Student: The target is a tail fiber protein with this sequence: MTFQQTVNLYPCPGKEGDFASNNPHVVALPTEGSYKAGSNGVYQSRFVWADGTDPTLVNNTGSGTPLGYIMNSGVGTIPVGQTGSMLVGAGTELAVYTKGDWWVRTATAATVGQKIFAVTADGAIKTGAAGGSVSGAVETPFYVASAADAGSLIKMTTWGVL

The starting minibinder is: HHHKYKDYRELKKILQQIQDFIENNGKSSKNDEIIKEYIKELEYFIKYGDYGYNYYAEAQNLIDWLRELLR

Backbone model:
Amino acid sequence: MTFQQTVNLYPCPGKEGDFASNNPHVVALPTEGSYKAGSNGVYQSRFVWADGTDPTLVNNTGSGTPLGYIMNSGVGTIPVGQTGSMLVGAGTELAVYTKGDWWVRTATAATVGQKIFAVTADGAIKTGAAGGSVSGAVETPFYVASAADAGSLIKMTTWGVL
Amino acid sequence: HHHKYKDYRELKKILQQIQDFIENNGKSSKNDEIIKEYIKELEYFIKYGDYGYNYYAEAQNLIDWLRELLR
Repeated sequence: MTFQQTVNLYPCPGKEGDFASNNPHVVALPTEGSYKAGSNGVYQSRFVWADGTDPTLVNNTGSGTPLGYIMNSGVGTIPVGQTGSMLVGAGTELAVYTKGDWWVRTATAATVGQKIFAVTADGAIKTGAAGGSVSGAVETPFYVASAADAGSLIKMTTWGVL
Repeated sequence: HHHKYKDYRELKKILQQIQDFIENNGKSSKNDEIIKEYIKELEYFIKYGDYGYNYYAEAQNLIDWLRELLR
């Protein structure tokens, strides 16, 4: 019950890391078992990469195309002595999404049709031209599906606009 | 009793095949019978399988997609 109707004609965006549509989503499948948060935990509403040593662990840091996205599940805590995104503790099972539509907070201004880039240091969201370069980030299969200024919530999608 | 999908590699292959089918086929009544077969197979896996969290999550997602194709 986060949907609010104000004086405008458009509904408010969802919460960061929530589904942005009824389009299908796809969960990544490990060789066996489950993907789990690596030894430093995993922040929700961020991209993850497979651990270089244990293929069932995932981390918010990495290189190359991410394994997938970690949505807002309501599971996690703000670590003691820290503020910010919800942290899923080490060893906790995670759904890692490879396709679907989510609300994400972009560090950079976004226009419809841009690509979503994942910051390799923390899995955060940036935007840029398809095939282009974005400093400290790698291109993902996700596209920008709504426009906004830097720091705003936008839709990202693997299913395309409409 | 016995579990049809004991090998994770075989189960992953079947889930990928169903996903590929969904992505390459739109709604069409000619596909209704194979879609129903896929749903039954996935429901069997969910009911009798003993696998990791990601596999159950994906199986349920595929069932939801397949049901959309029948409507």

Where do they meet?

Tutor: The binder's first and third helices lie against a target loop running from Pro24 to Tyr35, and also reach the target's Glu93, Leu94, Ala95 and Lys99. All structures and binding changes here are computed predictions, not experimental observations.

Student: What happens if the binder's Gly26, a loop residue with no lasting target contact, goes to Phe?

Tutor: That is predicted to weaken binding, and the mutant cannot be placed reliably. The loop may need glycine's flexibility.

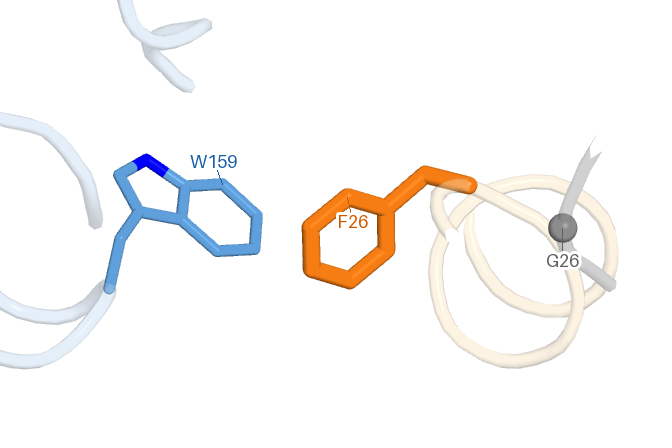
Gly26 to Phe, overlaid on the earlier pose near target Trp159, with the old side chain gray, the new one orange and target residues blue. These views use one predicted model apiece and draw its polar contacts as dashes; some don't hold up in repeat predictions, and the text doesn't count them.

Student: How about Asn54 to Ser with Glu68 to Arg, both in the third helix? Asn54 touches the target's Val27, Pro30 and Tyr35 and hydrogen-bonds to the backbone of Ala28, Tyr35 and Leu94. Glu68 has no regular partner.

Tutor: This mutant is expected to be a stronger binder and becomes the current lead. Ser54 keeps the bonds to the target's Tyr35 and Leu94 and adds bonds to Ser34, while Arg68 grazes target Asn22. Serine may fit this polar spot better, but neither swap can be credited alone.

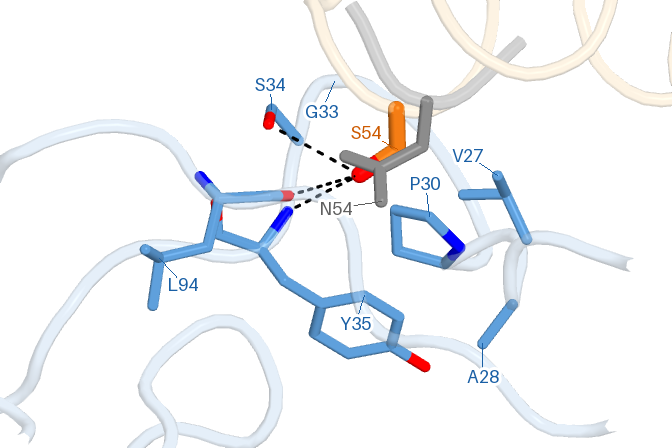
Asn54 to Ser, with target residues including Pro30, Ser34, Tyr35 and Leu94.

Student: Nearby, Ala57 only brushes the target's Val27 and Ala95. What about Ala57 to Tyr?

Tutor: The swap is predicted to be harmful. Tyr57 rests on target Ala95, but the binder's Ser54 loses its bonds to target Ser34, suggesting that the ring displaces the helix.

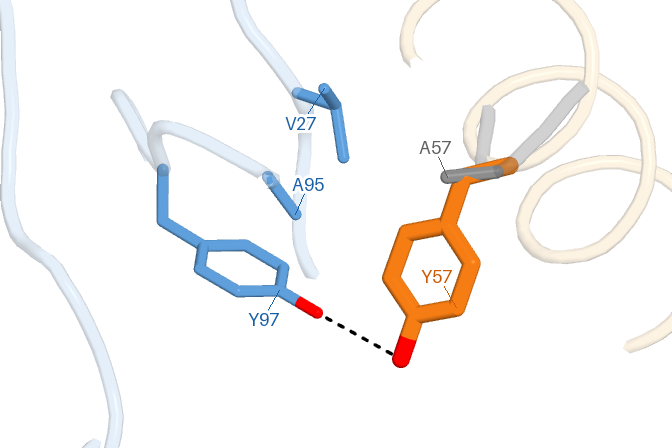
Ala57 to Tyr, with target Val27, Ala95 and Tyr97.

Student: Tyr55 lies against the target's Leu29 and Pro30 and hydrogen-bonds to the Pro30 backbone. And Tyr55 to Glu?

Tutor: Affinity is expected to fall sharply, and no dependable pose emerges. A charged carboxylate is probably a poor substitute for a ring covering nonpolar side chains.

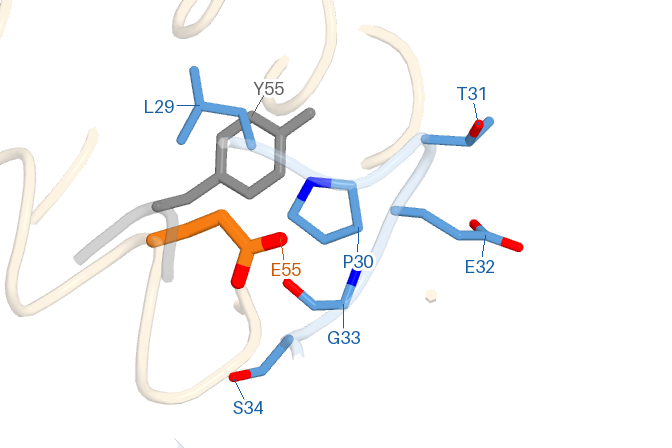
Tyr55 to Glu, overlaid on the earlier pose near target Leu29 and Pro30.

Student: What does Ser54 to Leu do, given the serine's bonds to the target's Ser34, Tyr35 and Leu94?

Tutor: It is predicted to destabilize the complex greatly, leaving the binder's position uncertain. Leucine's side chain cannot hydrogen-bond as serine's and asparagine's do, and may be too bulky.

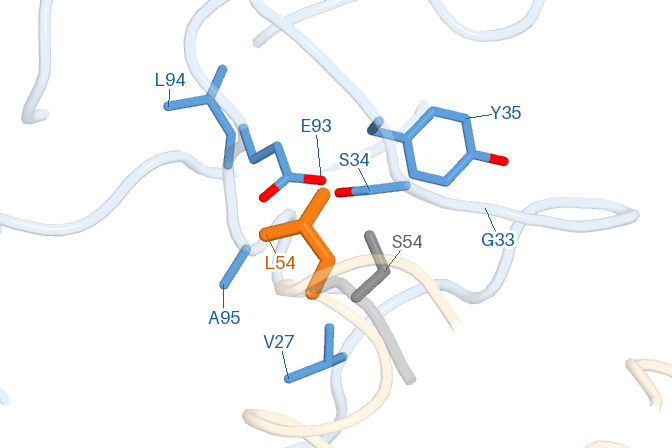
Ser54 to Leu, overlaid on the earlier pose near target Ser34, Tyr35 and Leu94.

Student: Further along that helix, Asn61 touches target His25 and hydrogen-bonds to its side chain and backbone. What about Asn61 to Ser?

Tutor: That is predicted to strengthen binding greatly, so this mutant is now the current lead. Ser61 keeps both bonds. Perhaps the shorter side chain makes them with less strain.

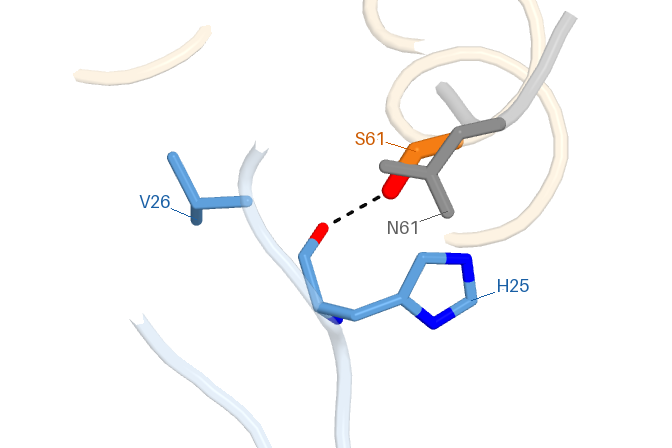
Asn61 to Ser, with target His25 and Val26.

Student: In the first helix, Glu23 forms a salt bridge with target Lys99. How does Glu23 to Asp fare?

Tutor: A much weaker binder is expected. The bridge disappears, and Asp23 just skims target Trp159. The binder's Gln19 also loses target Val26, and its Trp65 loses Trp159. Aspartate keeps the charge but, one carbon shorter, apparently lacks the reach.

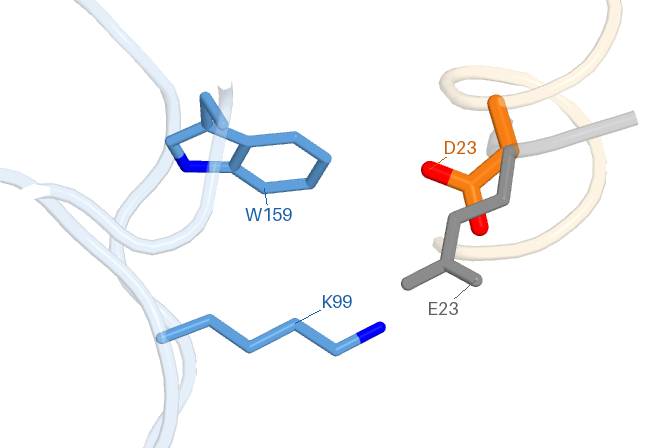
Glu23 to Asp, with target Lys99 and Trp159.

Student: One turn away, Gln19 sits against target Val26. What about Gln19 to Leu?

Tutor: It is predicted to be very harmful, with no trustworthy pose. Leucine seems a natural partner for valine, so that contact doesn't explain the result. Glutamine's polar tip or unbranched shape may matter.

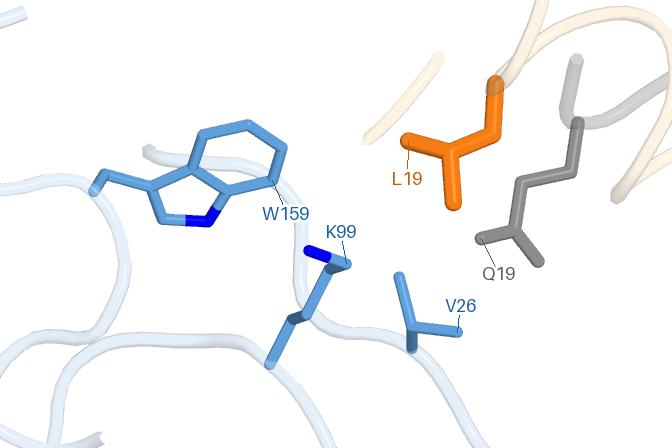
Gln19 to Leu, with target Val26, Lys99 and Trp159.

Student: Ser61 holds target His25 through hydrogen bonds. What if Ser61 goes to Arg?

Tutor: Binding is predicted to weaken severely, and the binder's placement becomes doubtful. Arginine is probably too long for a spot where serine outdoes asparagine.

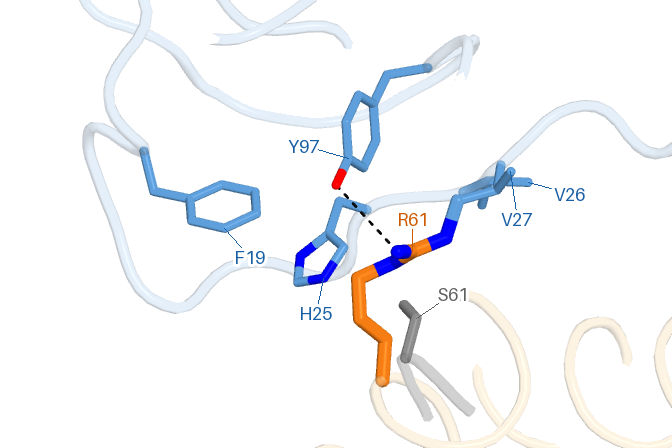
Ser61 to Arg, with target residues including His25, Val26 and Val27.

Student: And Tyr55 to His, where the tyrosine meets the target's Leu29 and Pro30?

Tutor: This is expected to reduce affinity substantially, again without a reliable pose. Like glutamate, histidine is shorter and more polar than tyrosine, so it likely cannot both cover those residues and reach the Pro30 backbone.

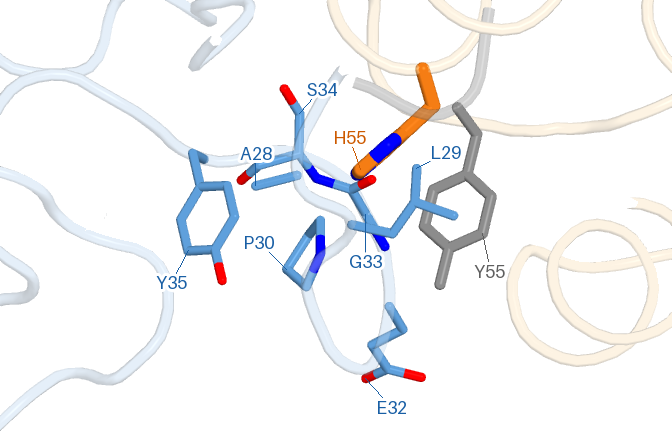
Tyr55 to His, overlaid on the earlier pose near target Leu29 and Pro30.

Student: Trp65, in the third helix, leans on the target's Pro24 and Trp159. What about Trp65 to Tyr?

Tutor: The swap is predicted to stabilize the complex and joins the current lead. Tyr65 contacts the target's Asn23 and Pro24. The binder's Ile22 now meets target Pro24, its Glu23 meets Trp159, and its Arg68 hydrogen-bonds to the Asn22 backbone. The smaller ring may let these neighbors settle closer.

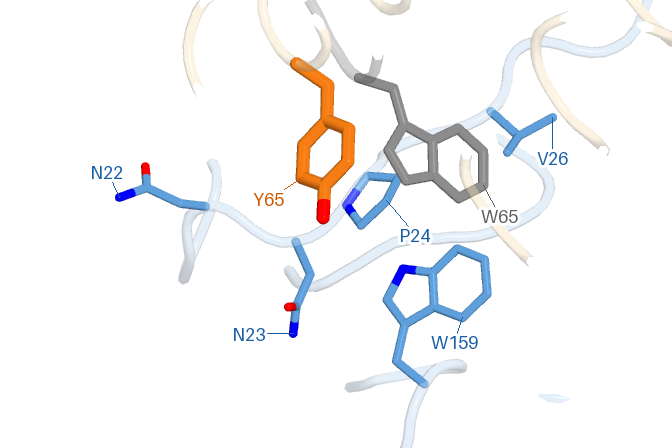
Trp65 to Tyr, with target residues including Asn23, Pro24 and Trp159.

Student: Gly26 still has no lasting target contact. What does Gly26 to Phe do in this background?

Tutor: It is again predicted to weaken binding. Phe26 now reaches the target's Asn23, Pro24 and Trp159, and binder Tyr55 gains a bond to the target's Thr31 backbone, but binder Tyr53 loses its backbone bond to target Glu93. The added contacts may not repay the cost of replacing a loop glycine.

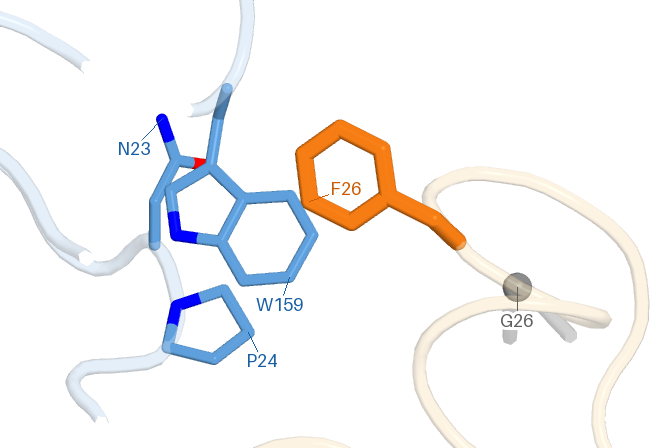
Gly26 to Phe near target Asn23, Pro24 and Trp159, with the old binder overlaid on the new pose.

Student: Leu15, in the first helix, rests on target Leu29. How about Leu15 to His?

Tutor: Expect a far weaker binder, by the prediction. His15 still touches Leu29, but a polar ring presumably makes a poorer hydrophobic partner.

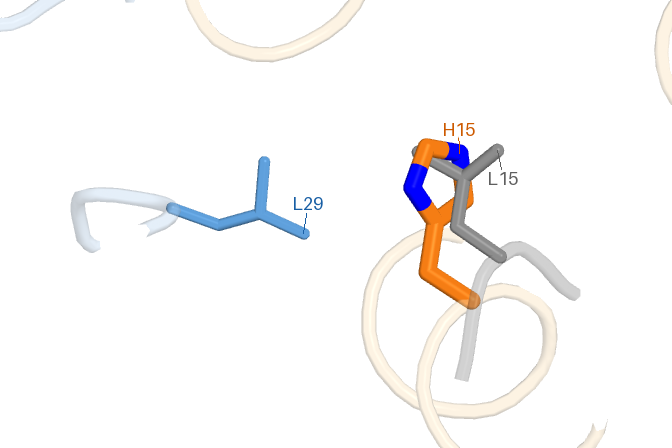
Leu15 to His, with target Leu29.

Student: What about Glu41 to Leu with Gly52 to Ser? Glu41, in the second helix, has no regular target contact, while Gly52, in a loop, grazes the target's Gly33, Ser34 and Glu93.

Tutor: Together they are predicted to be very harmful. Leu41 gains no partner. Ser52 hydrogen-bonds to the target's Gly33 and Ser34, and binder Tyr53 also bonds to Ser34, but binder Tyr8 loses its bond to Gly33. Serine may distort the loop, though either swap could be responsible.

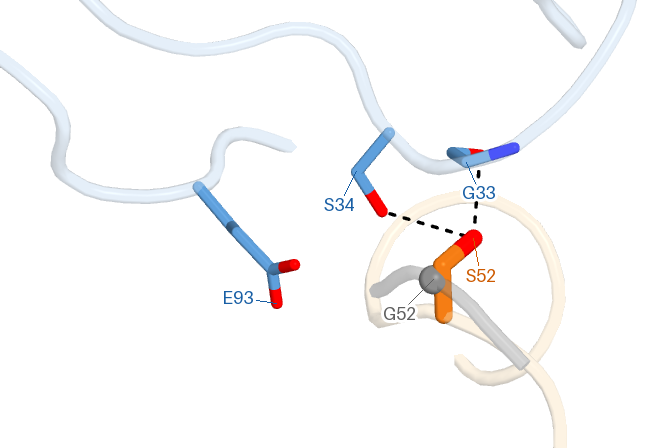
Gly52 to Ser, with target Gly33, Ser34 and Glu93.

Student: Ala57 now sits against target Val27. And Ala57 to Val?

Tutor: A large drop in affinity is expected. Val57 adds contact with target Ala95, but binder Tyr53 loses its backbone bond to target Glu93. As with tyrosine, extra bulk here seems to disrupt neighboring hydrogen bonds.

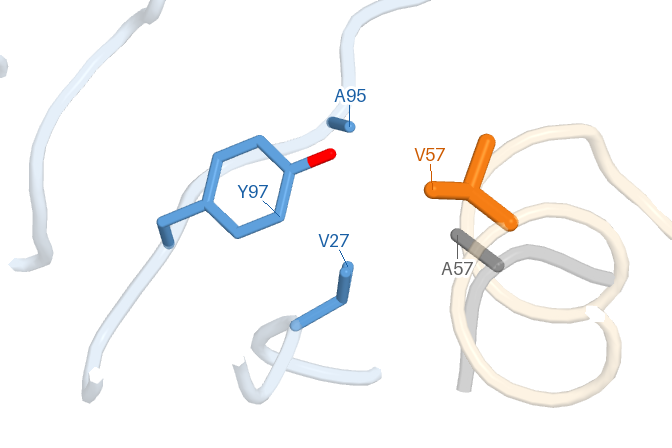
Ala57 to Val, with target Val27, Ala95 and Tyr97.

Student: Leu11, in the first helix, makes no lasting contact with the target. What about Leu11 to Phe?

Tutor: It is predicted to be harmless but no help, so the current lead stands. Phe11 also stays clear of the target. Binder Tyr55 gains a bond to target Thr31, while binder Lys12 and Tyr53 lose theirs to target Leu29 and Glu93, with little apparent net effect.

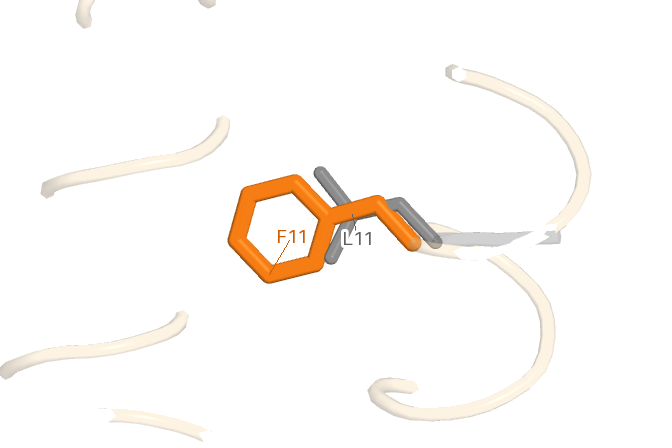
Leu11 to Phe, with the old binder overlaid on the new pose and no target residue close enough to draw.

Student: Which design comes out best overall?

Tutor: The one carrying Asn54 to Ser, Glu68 to Arg, Asn61 to Ser and Trp65 to Tyr. Its modelled interface is confident, and it is predicted to bind far more strongly than the start: HHHKYKDYRELKKILQQIQDFIENNGKSSKNDEIIKEYIKELEYFIKYGDYGYSYYAEAQSLIDYLRRLLR

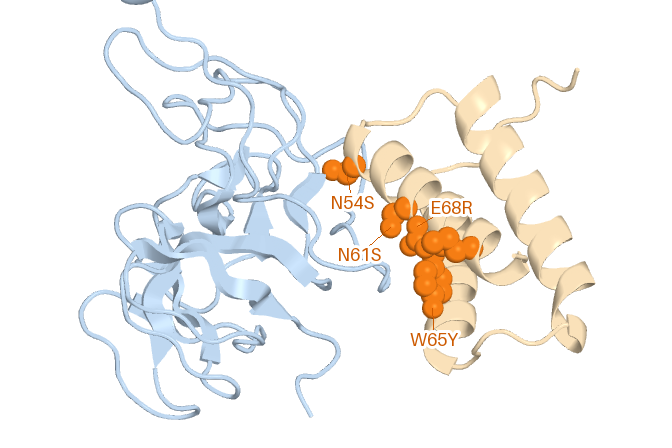
The whole final complex, with the target pale blue, the binder pale orange and side chains that differ from the start as orange spheres.

Student: So what does this target want from a binder?

Tutor: The predictions favor small polar side chains where the binder hydrogen-bonds to the target's loops: Ser61 at His25, and Ser54 at Ser34, Tyr35 and Leu94. They favor Leu15 and Tyr55 covering the target's Leu29 and Pro30, Tyr65 against its Pro24, Gln19 beside its Val26, and Glu23 long enough to reach its Lys99. The binder's Tyr8, Lys12, Tyr53 and Glu58 also contribute contacts, though no swap tests them.

They disfavor bulk at binder positions 54, 57 and 61, more polar replacements at 15 and 55, leucine at 19, a shorter acid at 23 and phenylalanine at 26. Extra contacts alone are not enough, particularly when existing hydrogen bonds are lost in exchange.